The target was a septum site-determining protein MinC N-terminal domain-containing protein from Bacillota.

Target sequence: MYILVKNLNSRLIFVMNDEVQFNILLDELKSLLKQSFFKKEDYYPKAFFDFQCRILKEDEILAFFKVLVECQSLLFGGFVEKKTQKEQEIRMIEGSIHGGEVIEINEDTLITGKINPGAIIQLNAKLYVMQGVYGIIESNNSQASISSQVFKDATLRFFKKTIHHFTTFEMSLVYYKDDAIVIEKGDYIHV

Starting minibinder: MRRRKKRTERIIVDNELILLYQVLIALAREDDDDDDEDGEARRKILRSAIETLRAMLRDSARRAR

This is the structural model for those sequences.
């Protein structure tokens, strides 16, 4: 069994093996959560997950939450803290950027909302947008990048290059390199 | 016409936490089209996970101060 379930300090903790292939680990989680002990009527216990030394990639996080949603046995309480990843301090803007606003991003920033149509971002650092990019992103800074799960009808203007009406529903990292706008898709946050 | 003031703060994160937030939001958007009771249960679980994540980010902001 690659999963050890503990009740520690009134917390339900799932200790997830960090050496086995992740798909095998998730198959065991799915089987475990289908047992009658976890199928209580009108009650979803909050569970915390300790992935130990395993650092999850985008596709692994996606697959993990699809199991939780499919099984409908638990509420996600969080991950147990890891000491192997480097932390960074960034700025957080809570909310969306509205049409008609022009916002300059000069330090690494996370926006919890979206960049609406008619909004303009003057980008000089790393920007993480949680709810989608629908406006104009402009940059003349080679260190700038923007990532989002959604771009729809967005304008990407880096230096003298422009992509109009950019639309994707797949996680994308956009930056400028070698005289071109680079769009990377996949399961990582690129630097 | 009352303009809502944007809340700005500093947070301490790692790449996995940022990725987690992005994935959860994408999953929640994917489930918006479901109208049945099974869809409601899925949205409840995802919203709870997102609220848990937002609480983690707010706690991180307190640590950064």
């Amino acid at each position: 069994m690659y999963i050890l379930v503990k009740n520690l300090n009134s917390r339900l903790i799932f200790v997830m093996n960090d050496e086995v292939q992740f798909n095998i680990l998730l198959d065991e989680l799915k089987s475990l959560l289908k047992q009658s002990f976890f199928k209580k009527e009108d009650y979803y216990p909050k569970a915390f997950f300790d992935f130990q030394c395993r650092i999850l990639k985008e596709d692994e996080i996606l697959a993990f939450f699809k199991v939780l949603v499919e099984c409908q046995s638990l509420l996600f309480g969080g991950f147990v803290e890891k000491k192997t990843q480097k932390e960074q301090e960034i700025r957080m803007i809570e909310g969306s950027i509205h049409g008609g606003e022009v916002i300059e991003i000069n330090e690494d920033t996370l926006i919890t909302g979206k960049i609406n149509p008619g909004a303009i971002i003057q980008l000089n650092a790393k920007l993480y947008v949680m709810q989608g990019v629908y406006g104009i992103i402009e940059s003349n800074n080679s260190q700038a990048s923007i990532s989002s799960q959604v771009f729809k009808d967005a304008t990407l203007r880096f230096f003298k290059k422009t992509i109009h009406h950019f639309t994707t529903f797949e996680m994308s990292l956009v930056y400028y390199k070698d005289d071109a706008i680079v769009i990377e898709k996949g399961d990582y946050i690129h630097v | 016409m009352r303009r809502r003031k944007k809340r700005t703060e500093r947070i301490i994160v790692d790449n996995e936490l940022i990725l987690l937030y992005q994935v959860l939001i994408a999953l929640a958007r994917e489930d918006d089209d479901d109208d049945d009771e099974d869809g409601e249960a899925r949205r409840k679980i995802l919203r709870s996970a997102i609220e848990t994540l937002r609480a983690m980010l707010r706690d991180s902001a307190r640590r950064a101060r």

All structures and outcomes here were computed: a prediction, not an assay, decided each verdict.

## Variant 1: I11T and Y21T

Following I11T and Y21T, the binder was predicted to bind far more weakly than the starting design, the first reference. In the binder's strand, I11 had paired its backbone with target I90 and rested against target I90 and M92. In helix 1, Y21 had covered target L110 and M130. The variant could not be placed reliably on the target. Small, polar threonine probably suited these greasy surfaces poorly, though either swap could have caused the loss.

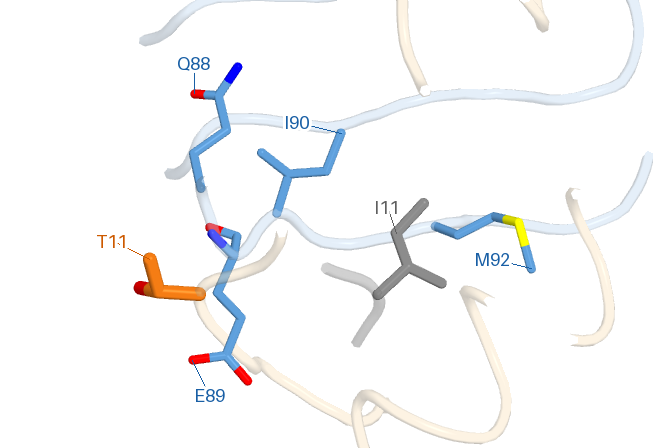
I11T laid onto the reference pose, with the old side chain gray, the new one orange, and target Q88, E89, I90 and M92 blue. Only one of the repeated predictions is pictured each time, with dashes for its possible hydrogen bonds; the description keeps to bonds found in a majority of the models.

## Variant 2: I18V and A64P

The pair I18V and A64P was a heavy loser for predicted binding. I18, in helix 1, had leaned on target Y128, while A64, at the end of helix 2, had only grazed target E89. No dependable binding arrangement emerged. Valine may have been too short to reach the aromatic ring, or proline may have disturbed the end of the helix.

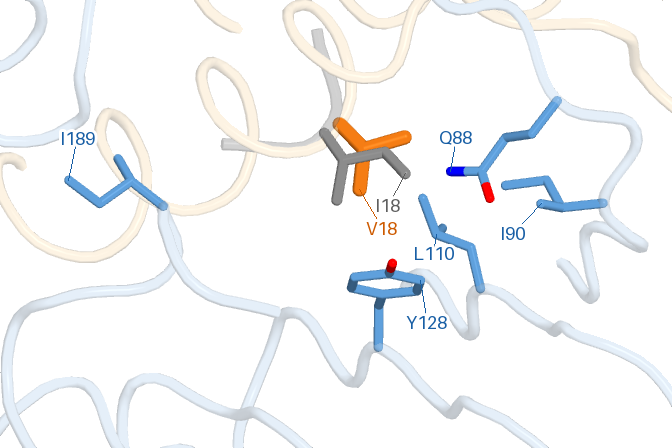
I18V beside target I90, L110 and Y128.

## Variant 3: K6M and Q22G

The binder bearing K6M and Q22G was predicted to engage the target about as tightly as the reference, which stayed in place. Loop residue 6 lost its salt bridge to target E101, but binder R4 formed one instead. In helix 1, Q22 had touched target M130 and M171 and hydrogen-bonded to target S147, whereas glycine made little contact. Glutamine apparently contributed little, unless the new loop contacts masked its loss.

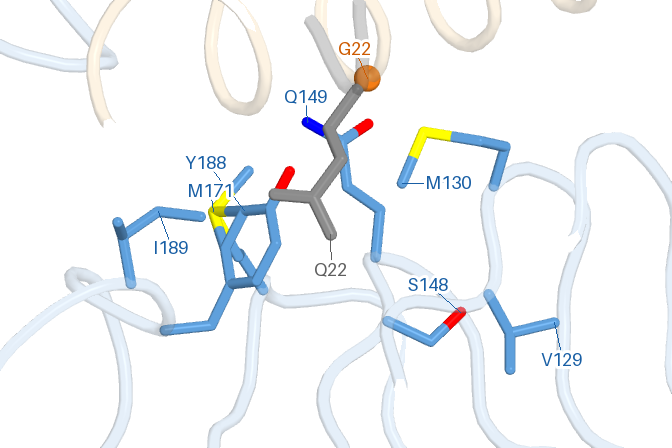
Q22G near target M130, Q149 and M171.

## Variant 4: K6R and E9Q

Judged against the reference, the modelled hold of the K6R and E9Q variant was neither appreciably firmer nor looser. R6 kept the salt bridge to target E101 and added a hydrogen bond to the backbone of target S96. In the strand, Q9 replaced a like-charge approach to target E94 with a hydrogen bond. These gains may have been offset by contacts lost at binder R29 and L57, and neither swap was kept.

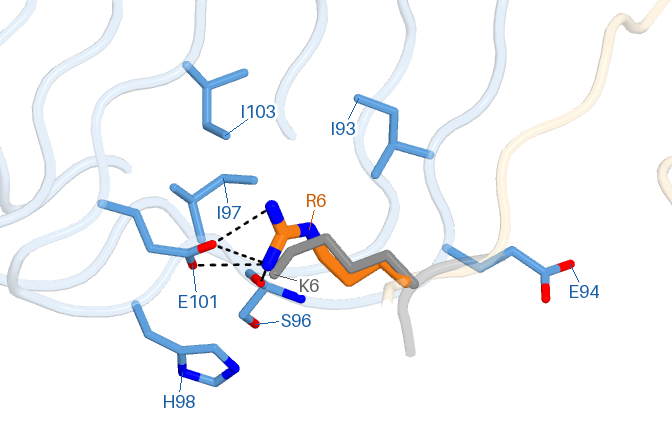
K6R among target I93, S96, I97 and E101.

## Variant 5: L19I and R58Y

Following L19I and R58Y, predicted binding was weaker. L19, in helix 1, had nestled against target E58, I61 and I189, while binder R58, in helix 2, had scarcely reached target E94. The variant's placement was too uncertain to reveal new contacts. Isoleucine branches closer to the backbone than leucine and may have fitted less well, but its effect was not isolated.

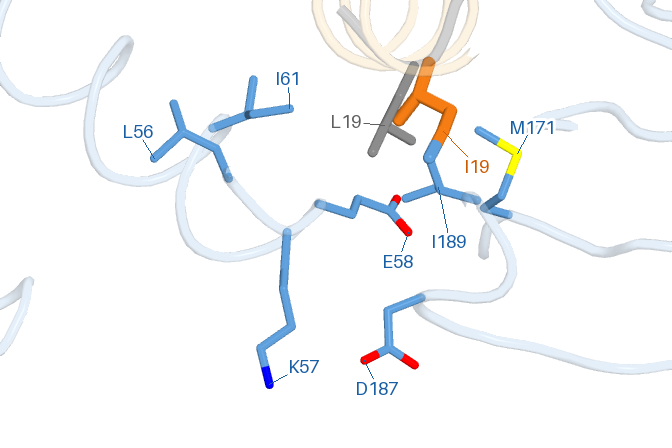
L19I beside target E58, I61 and I189.

## Variant 6: E9G and Y21L

Together, E9G and Y21L were a loser for computed binding. E9 had paired its backbone with target M92, and Y21 had lain over target L110 and M130. With no trustworthy pose, the explanation remained an inference: flexible glycine could have loosened the strand, and leucine could have covered less surface than the aromatic ring.

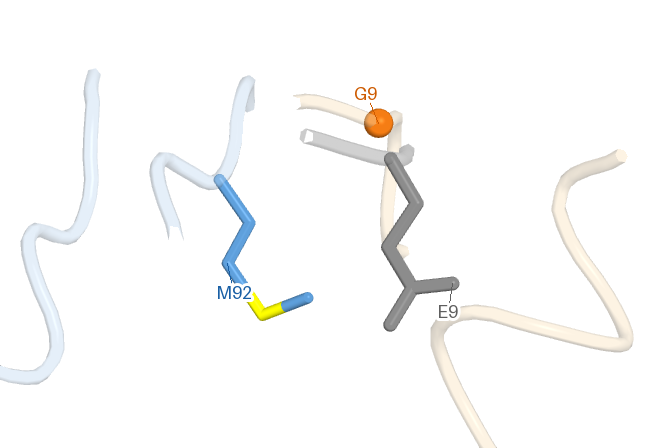
E9G next to target M92.

## Variant 7: T8D and Q22F

The binder bearing T8D and Q22F was predicted to engage the target far more tightly than the reference. In the strand, D8 preserved threonine's contact with target R91 and added a salt bridge to it. F22 gave up glutamine's hydrogen bond to target S147 but settled among target Y128, M130, S147, S148, Q149, M171 and Y188, its backbone hydrogen-bonding to Q149. Nearby, binder N15 and I18 also gained contact with target Y188.

The ring appeared to fill a pocket that glutamine had left underused, consistent with the earlier tolerance of glycine. The new charge pair could also have mattered, so neither swap earned sole credit. Both were carried forward in the new reference.

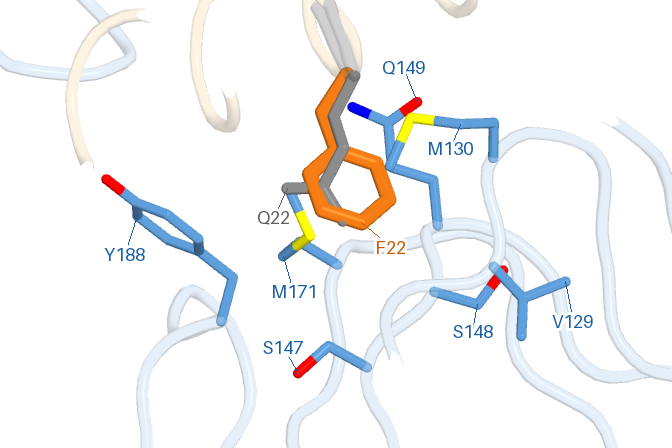
Q22F among target M130, S147, Q149, M171 and Y188.

## Variant 8: V13I and R54E

Against this new reference, the predicted hold of the V13I and R54E variant was firmer. Strand residue 13 kept its backbone pairing with target Q88 and its contact with target I90, although it no longer packed against Q88. In helix 2, binder R54 had formed a salt bridge with target E94. E54 made no lasting contact, and binder R58 took over the bridge. These contacts did not clearly explain the gain. The variant became the reference, with both swaps retained.

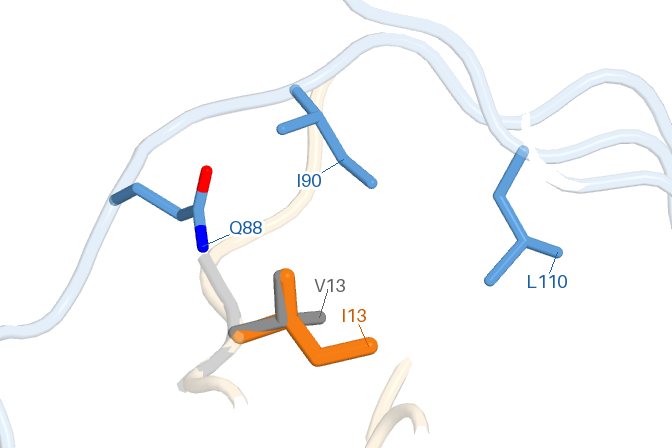
V13I beside target Q88, I90 and L110.

## Variant 9: R7F and R10P

Following R7F and R10P, the binder was expected to bind far more weakly. Loop residue R7 had held target E94 through a backbone hydrogen bond and a salt bridge, whereas F7 only brushed the surface. In the strand, P10 still touched target E89 but lacked arginine's bridge to target E107. Removing positive charges from this acidic surface probably hurt, and proline may also have strained the strand.

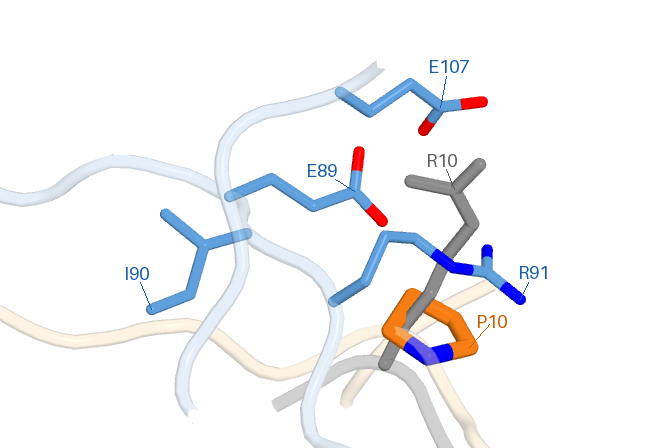
R10P near target E89, R91 and E107.

## Variant 10: I25T and R42K

The pair I25T and R42K was roughly neutral for predicted binding and was not kept. In helix 1, residue 25 shifted its contact from target M130 to the polar Q131, a plausible partner for threonine. In helix 2, lysine lay against target V69 as arginine had, presumably using a similar hydrocarbon stem.

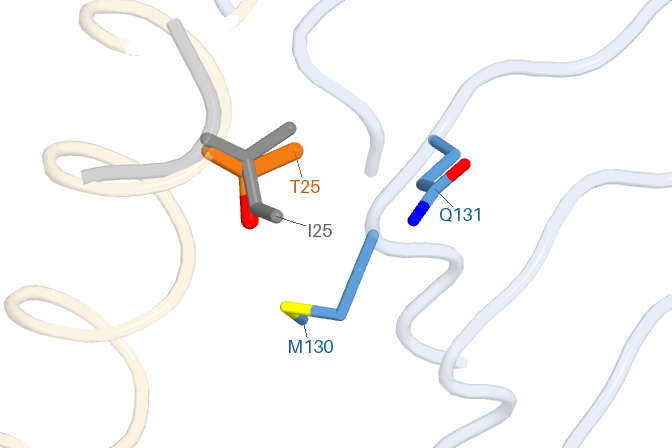
I25T beside target M130 and Q131.

## Variant 11: Y21L and A41L

The binder bearing Y21L and A41L engaged the target far less tightly than the reference in the prediction. Y21 had spanned target L110, T112 and M130, but leucine reached only M130. In helix 2, A41 had hardly met target Q72, while L41 pressed against both Q72 and Y44. Binder I45 lost its own contact with target Y44, and binder E16 and R58 lost polar interactions. Every replacement of Y21 had accompanied a loss, suggesting that its broad ring mattered, although it was never changed alone.

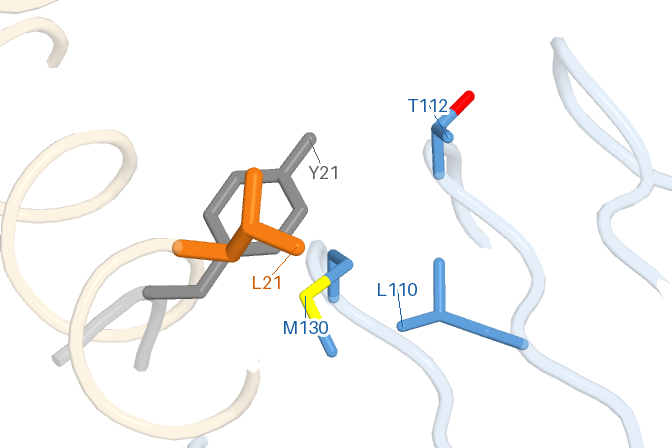
Y21L against target L110, T112 and M130.

## Variant 12: K6E and N15V

Compared with the reference, the K6E and N15V variant had a far looser modelled hold. K6 had bridged to target E101, whereas E6, now of like charge, found no stable partner. At the start of helix 1, N15 had hydrogen-bonded to target Q88 and, through its backbone, to target Y188. Valine exchanged those bonds for packing against target Q88, I90 and Y128, and binder E16 lost its bond to the backbone of target L56. Charge repulsion, lost hydrogen bonds or both could have been responsible.

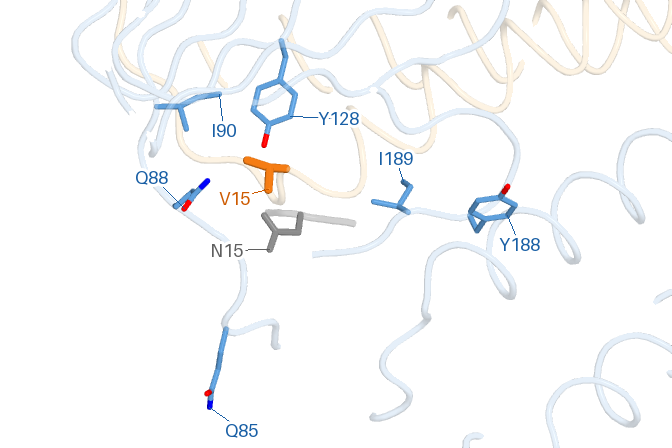
N15V among target Q88, I90, Y128 and Y188.

## Variant 13: I13N and D14N

Following I13N and D14N, computed binding was far weaker, and no convincing pose was found. I13 had paired with target Q88 and rested on target I90, while D14, in the adjoining loop, had touched target Q85. A polar amide was probably a poor partner for that hydrophobic isoleucine on the target, though removing the charge of D14 may have contributed.

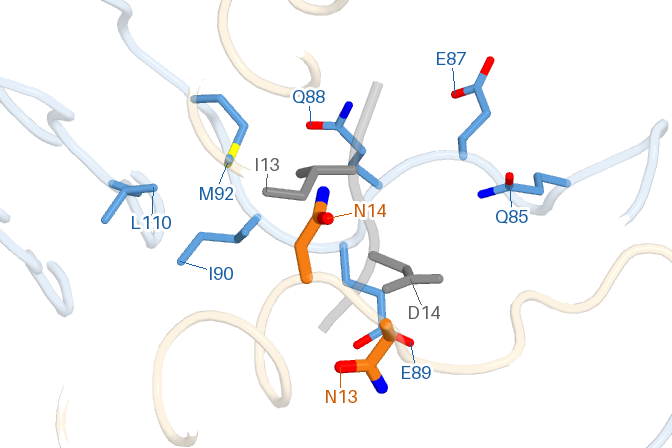
I13N and D14N near target Q85, Q88 and I90.

## Variant 14: R4V and L19Y

The combination of R4V and L19Y was a loser for predicted binding. Loop residue R4 had only skimmed target H98, and V4 made no persistent contact. L19 had fitted among target K57, E58, I61 and Y188, whereas tyrosine met target E58 and I189. Binder N15 and I18 also lost contact with target Y188. Alongside the L19I variant, this suggested a site suited to leucine's particular shape.

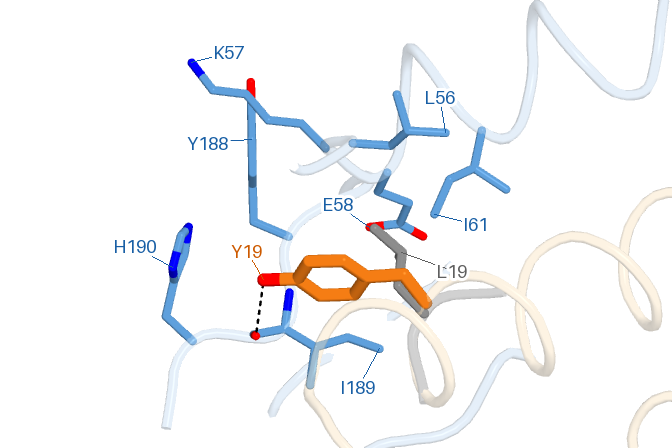
L19Y among target K57, E58, I61, Y188 and I189.

## Variant 15: N15L and A41D

The binder bearing N15L and A41D was predicted to engage the target far less tightly than the reference. L15 lay against target Q88 and I90 without asparagine's hydrogen bonds, and binder E16 again lost its bond to target L56. D41, like alanine, remained at the fringe of the interface near target Q72. Valine and leucine at position 15 had thus accompanied similar disruptions, pointing to a role for asparagine in seating helix 1, though neither was tested alone.

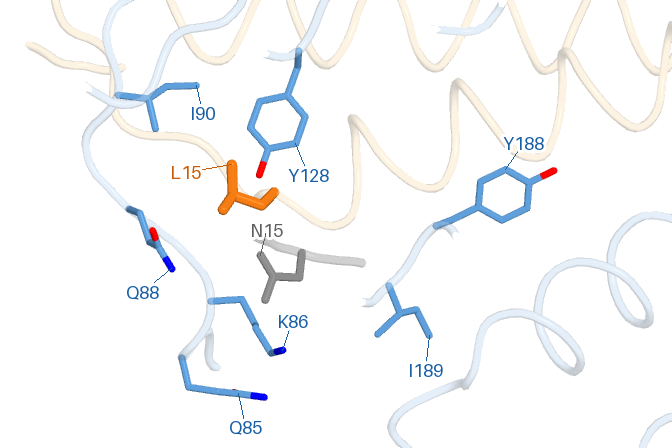
N15L beside target Q88, I90 and Y188.

## What the target favored

The best design was variant 8, which carried T8D, V13I, Q22F and R54E. It was predicted to bind far more strongly than the start, through a confidently modelled interface.

Final sequence: MRRRKKRDERIIIDNELILLYFVLIALAREDDDDDDEDGEARRKILRSAIETLEAMLRDSARRAR

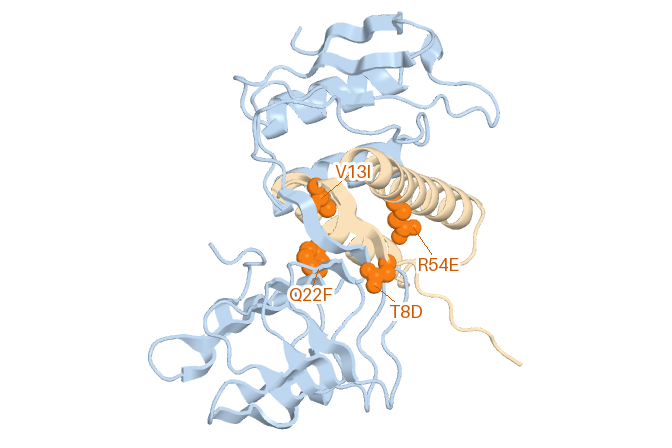
The final complex, with the target pale blue, the binder pale orange, and the side chains from T8D, V13I, Q22F and R54E as orange spheres.

The predictions favored a binder strand paired along target Q88, I90 and M92, with hydrophobic side chains at binder positions 11 and 13. Complementary charges lay alongside: binder D8 met target R91, while binder K6, R7, R10 and R58 met target glutamates.

In helix 1, they favored a hydrogen-bonding asparagine at 15, isoleucine at 18, leucine at 19, a broad tyrosine at 21, and phenylalanine at 22 to fill the pocket around target M130 and M171. Binder L20, V23, L24, L27, I45 and L46 covered the hydrophobic surface around target L62, F65 and V69, but were never varied.

Some swaps at binder positions 6, 9, 25 and 42 were tolerated. The predictions disfavored variants with polar residues at 11 or 13, proline or glycine in the strand, hydrophobic residues at 15, or altered shapes at 18, 19 or 21. Because the swaps always came in pairs, each preference at a single position remained an inference.